A lone arginine sits on a loop at an otherwise helical site on our target, a FadR family transcriptional regulator from Bacillaceae. The surrounding helices mix acidic and hydrophobic side chains, and the binder facing them is a nanobody.

Target sequence: MDSPKPNSKVFIEIVNRIREMISHDGLQPGDKIPSERELSERLKAGRSSIREALRALELLGLIETRRGEGTFLKDFRNHHLVELLGTFILKDGQAKGDVLLTKEWLEKESLRTILDTGISMEAIQDSLAAREFRTVDSFLRELIHHSGNLLAGKIWYILSQYGAMVEKAVLMDDEKMEECVGLVNCLLEKQEDEMWEFYYKLKT

Starting nanobody: QVQLQESGGGLVQAGGSLRLSCAASGSVSSKNTMGWYRQAPGKQREFVAISTGRNILTAGSVKGRFTISRDNAKNTVYLQMNSLEPEDTAVYYCNVYKDEEDYWGQGTQVTVSA

All structures and binding effects here come from computation, not measurement. Residues are numbered sequentially along each chain, without an antibody numbering scheme.

At the start, that arginine, target Arg131, meets binder Thr33 from CDR1 and Tyr97 from CDR3. CDR2 gathers around target Glu178, while framework residues Tyr37 and Phe47 rest against target Ala129. Each variant is made from the best design so far, the parent.

In terms of predicted binding, is the I50E, N55I, L57D variant an improvement or a regression?

Result: A large regression. In the parent, binder Asn55 hydrogen-bonds to target Glu178, Leu57 leans on target Gln125, and Ile50 grazes target Ala129 and Met177. The variant cannot be placed reliably, so its contacts are unknown. Adding acids near an acidic helix while removing a hydrogen-bonding amide is a plausible cause.

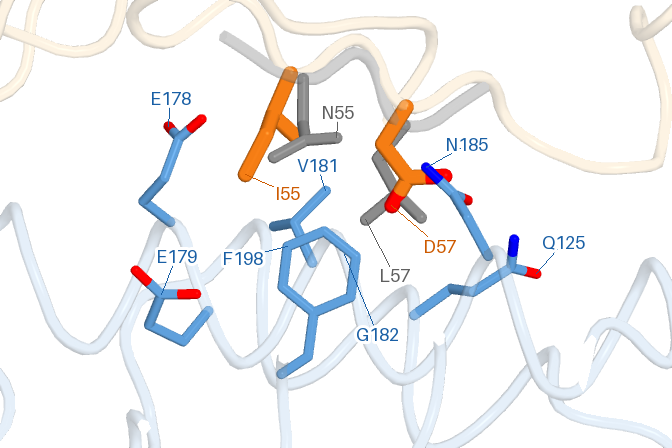
N55I and L57D laid onto the parent's pose, with old side chains gray, new ones orange, and target residues including Gln125, Glu178 and Val181 blue. Dashes in these pictures mark polar contacts in a single prediction; the text goes by what most predictions agree on, which may be fewer bonds.

Is N55Q predicted to weaken or strengthen the association with the target?

Result: It strengthens it, and becomes the parent. Binder Gln55 gives up asparagine's hydrogen bonds to target Glu178, but still lies against Glu178 and Val181 and now reaches Gly182 and Phe198. Elsewhere, binder Asn32 gains a hydrogen bond to target Asp174, while binder Thr52 and Arg54 lose polar contacts. The longer side chain's broader packing seems to outweigh the losses.

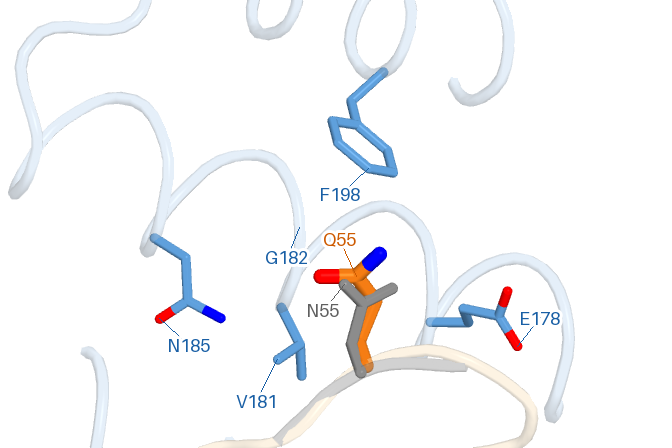
N55Q beside target Glu178, Val181, Gly182 and Phe198.

Do T52I and I56T affect modelled binding?

Result: They seem to: binding improves, and both carry forward. Binder Thr52 touched only target Glu178, whereas Ile52 also covers Asp174 and Met177. Binder position 56 keeps its backbone hydrogen bond to target Asn185. Added hydrophobic contact may explain the gain, despite contacts lost at binder Phe47 and Gly53, but neither mutation is tested alone.

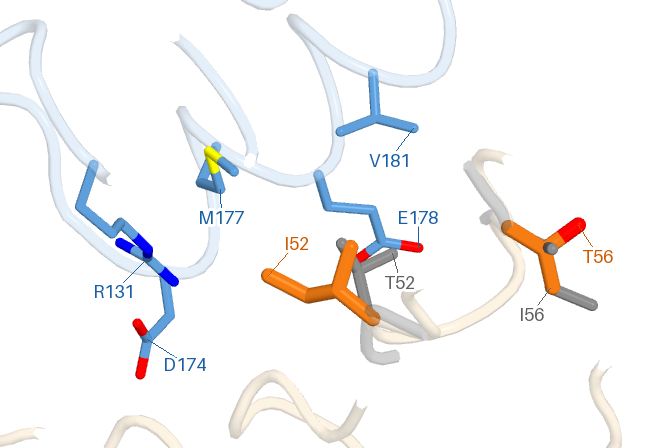
T52I and I56T, with target Asp174, Met177 and Glu178.

Is the I50V, G53S, R54Y variant a predicted improvement or a regression?

Result: A large regression. The parent's Ile50 and Gly53 only brush the target, and its Arg54 backbone hydrogen-bonds to target Glu178. No trustworthy pose emerges to explain the drop. Glycine may permit a loop shape that serine disfavors, though that is conjecture.

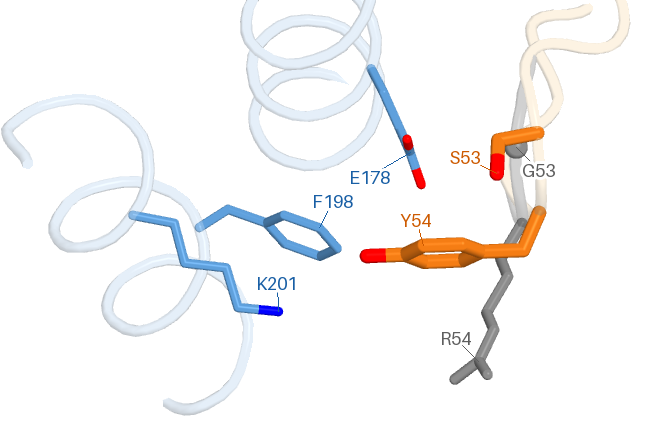
R54Y and G53S near target Glu178, Phe198 and Lys201.

Do T33Q, L57M and T58V weaken or strengthen the computed association?

Result: They strengthen it, giving a new parent. Like the threonine it replaces, binder Gln33 hydrogen-bonds to target Arg131, but it also reaches the backbone of Ala129. Binder Met57 keeps leucine's contacts with target Gln125 and Val181 and adds Leu128, while position 58 still only skims Gln125. Binder Ile50 and Ile52 gain packing, and Arg54 forms a salt bridge with target Glu178. Longer, flexible side chains may fit better here, though the credit belongs to the set.

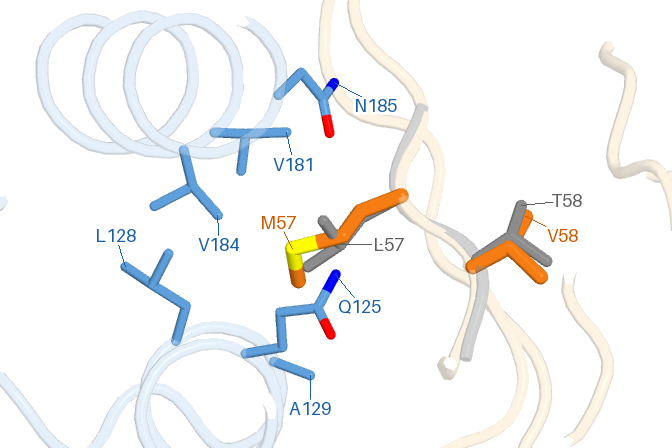
L57M and T58V, with target Gln125, Leu128 and Val181.

Does I52K affect how the nanobody is predicted to bind?

Result: It seems to: binding weakens sharply. Binder Lys52 forms a salt bridge with target Asp174 but loses isoleucine's packing against Glu178 and Val181. Binder Asn32 also loses its hydrogen bond to that aspartate. A matching charge apparently cannot replace a snug hydrophobic fit.

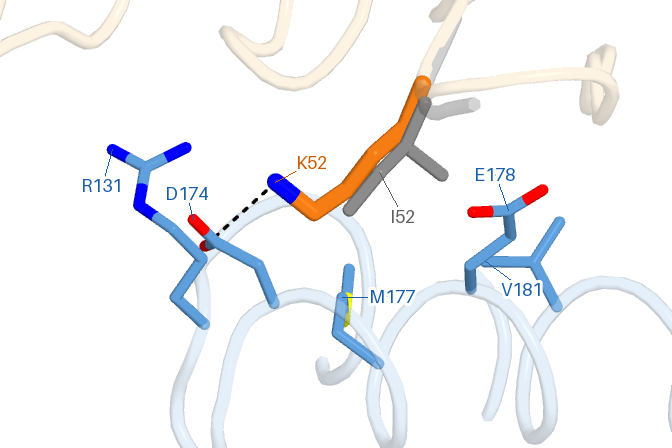
I52K among target Asp174, Met177, Glu178 and Val181.

For predicted binding, is T56F an improvement or a regression?

Result: Neither; it performs on par, and the parent stays. Either binder residue hydrogen-bonds to target Asn185 through its backbone, which probably explains why the side chain matters little.

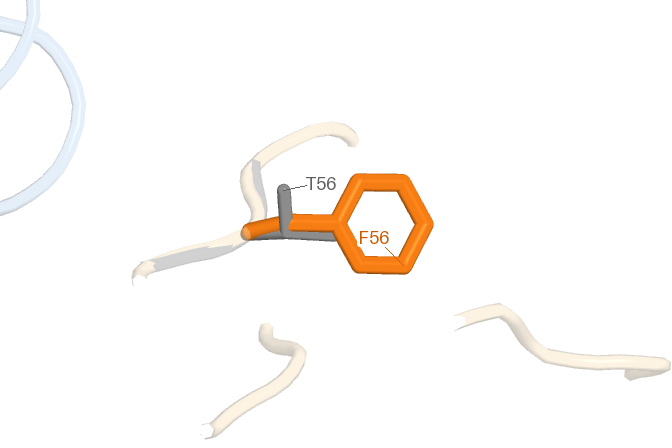
T56F, with no target residue close enough to draw.

Does the Q33V, I52T, Q55N variant weaken or strengthen the modelled association?

Result: It weakens it. Binder Val33 touches target Met177 but cannot make glutamine's hydrogen bonds to Ala129 and Arg131. Binder Thr52 and Asn55 restore hydrogen bonds to target Glu178 while surrendering their contacts with Asp174, Met177, Gly182, Asn185 and Phe198. Concentrating on Glu178 looks like a poor trade for wider coverage.

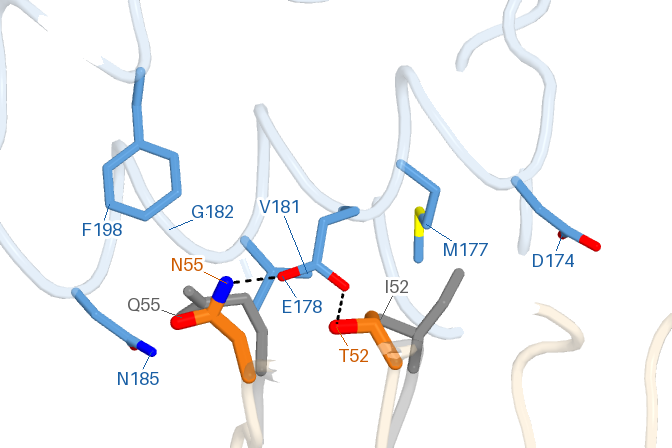
Q55N and I52T, with target Met177, Glu178, Val181 and Phe198.

Do N32D, Q33E and T56R affect predicted binding?

Result: They seem to: binding weakens. Binder Asp32 puts a negative charge beside target Asp174, where asparagine made a hydrogen bond. Binder Glu33 forms a salt bridge with target Arg131 but lets go of the Ala129 backbone, and binder Arg56 retains the backbone bond to target Asn185. Repulsion and lost hydrogen bonds likely outweigh the new charge pair.

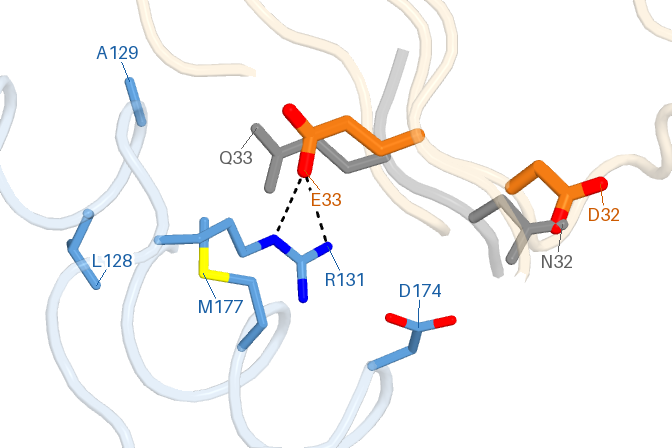
Q33E and N32D near target Ala129, Arg131 and Asp174.

Is Q33E with I52F a computed improvement or a regression over the parent?

Result: A large regression. Binder Glu33 again pairs with target Arg131, but also sits near the like-charged Asp174. Binder Phe52 keeps target Met177 and Val181 while losing Asp174 and Glu178. Repulsion, an ill-fitting ring, or both could be responsible.

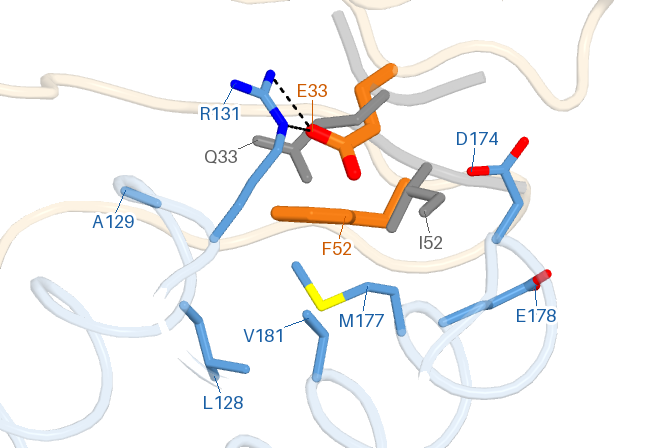
I52F and Q33E, with target Arg131, Asp174, Met177 and Val181.

Are Q55H and M57F expected to weaken or strengthen the association?

Result: They weaken it greatly. Binder His55 packs much as glutamine does, but lacks the hydrogen bond that Gln55 makes to target Asn185 in this parent. Binder Phe57 keeps methionine's contacts and adds target Val184 and Asn185. These changes do not readily explain so large a drop; rigid rings may fit less comfortably than flexible chains.

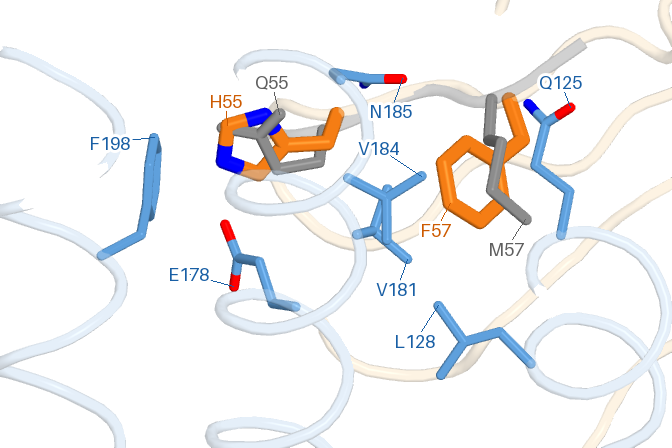
Q55H and M57F, with target Leu128, Val181, Asn185 and Phe198.

Do I50F, I52V and R54K affect computed binding?

Result: They don't appear to, so the parent stays. Binder Phe50 extends beyond target Ala129 to Leu128, Met177 and Val181. The smaller binder Val52 loses target Asp174, and Lys54 lacks arginine's salt bridge to target Glu178. Gains and losses may cancel.

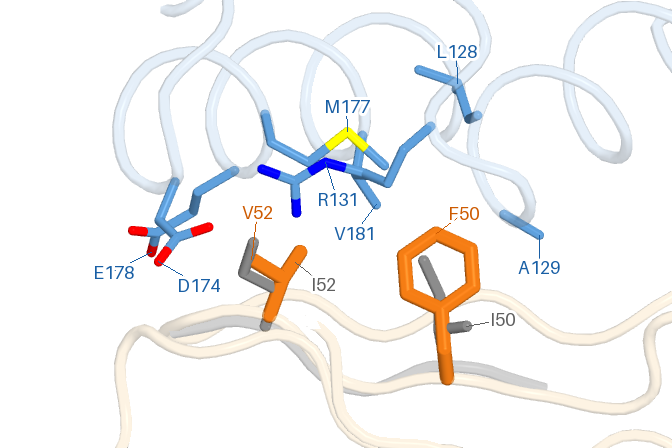
I52V and I50F, with target Leu128, Ala129, Met177 and Val181.

Is R54K alone an improvement or a regression in predicted binding?

Result: Neither; it matches the parent and is not kept. Binder Lys54 preserves the backbone hydrogen bond to target Glu178, shedding both the salt bridge and an unfavorable approach to target Lys201. Either those effects offset each other or the bridge contributes little.

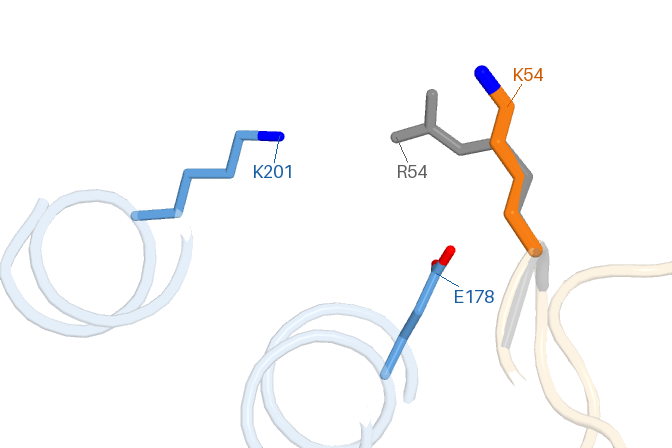
R54K with target Glu178 and Lys201.

Does Y97N weaken or strengthen the predicted association?

Result: It does neither, and the parent stands. Binder Asn97 rests against target Arg131 as tyrosine did, suggesting that this contact needs no aromatic ring.

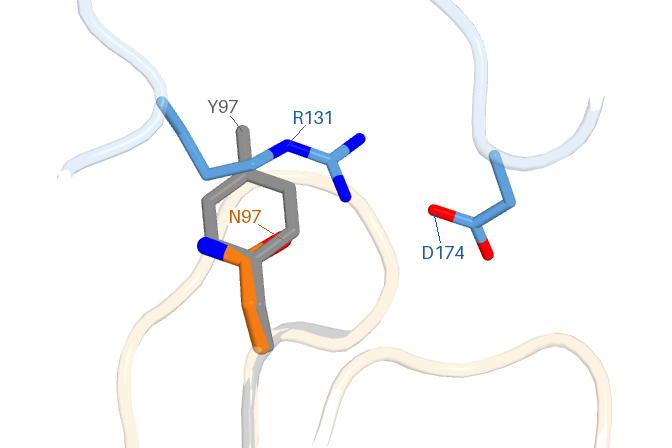
Y97N near target Arg131 and Asp174.

Do I52Y and Y97V affect modelled binding?

Result: They seem to: binding weakens greatly. Binder Val97 still touches target Arg131. Binder Tyr52 gains a hydrogen bond to the backbone of target Leu128 but loses contact with Asp174, and binder Asn32 loses its bond to that aspartate. The lysine and phenylalanine variants share those losses, pointing to excess bulk at position 52, although Y97V may contribute.

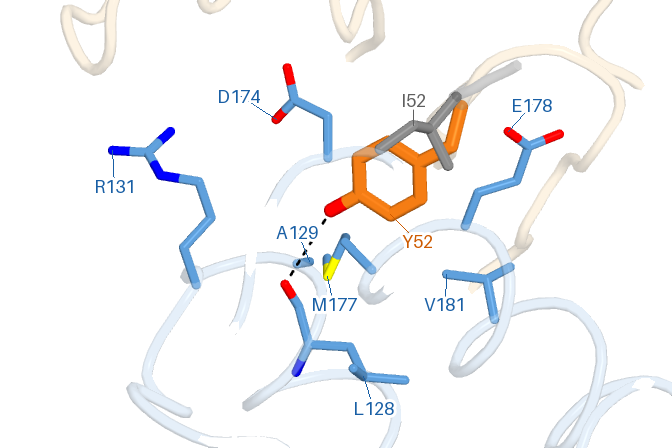
I52Y among target Leu128, Asp174, Met177 and Val181.

The best design overall carries T33Q, T52I, N55Q, I56T, L57M and T58V. It has a confidently modelled interface and is predicted to bind far better than the start.

Final nanobody: QVQLQESGGGLVQAGGSLRLSCAASGSVSSKNQMGWYRQAPGKQREFVAISIGRQTMVAGSVKGRFTISRDNAKNTVYLQMNSLEPEDTAVYYCNVYKDEEDYWGQGTQVTVSA

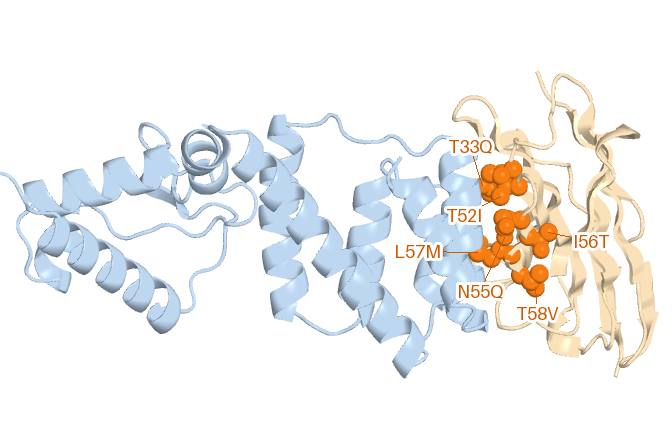
The final complex, with the target pale blue, the binder pale orange, and side chains that differ from the start as orange spheres.

The predictions favor a binder whose CDR2 spreads across the helix bearing target Met177, Glu178 and Val181. That means a compact hydrophobe such as isoleucine at binder position 52, glutamine at 55 reaching target Phe198, and, on less direct evidence, methionine at 57 reaching target Leu128. In CDR1 they favor neutral amides: Asn32 for target Asp174, and Gln33 for target Arg131 and the Ala129 backbone. Binder positions 54 and 56, which bond through their backbones, tolerate some change, as does 97.

The predictions argue against lysine or aromatics at binder position 52, rings at 55 and 57 together, and acids at 32 and 33. The combinations containing acids at 50 and 57, or Ser53 with Tyr54, also fare badly. Although this site carries several charges, modelled binding seems to gain more from close-fitting side chains than from extra salt bridges.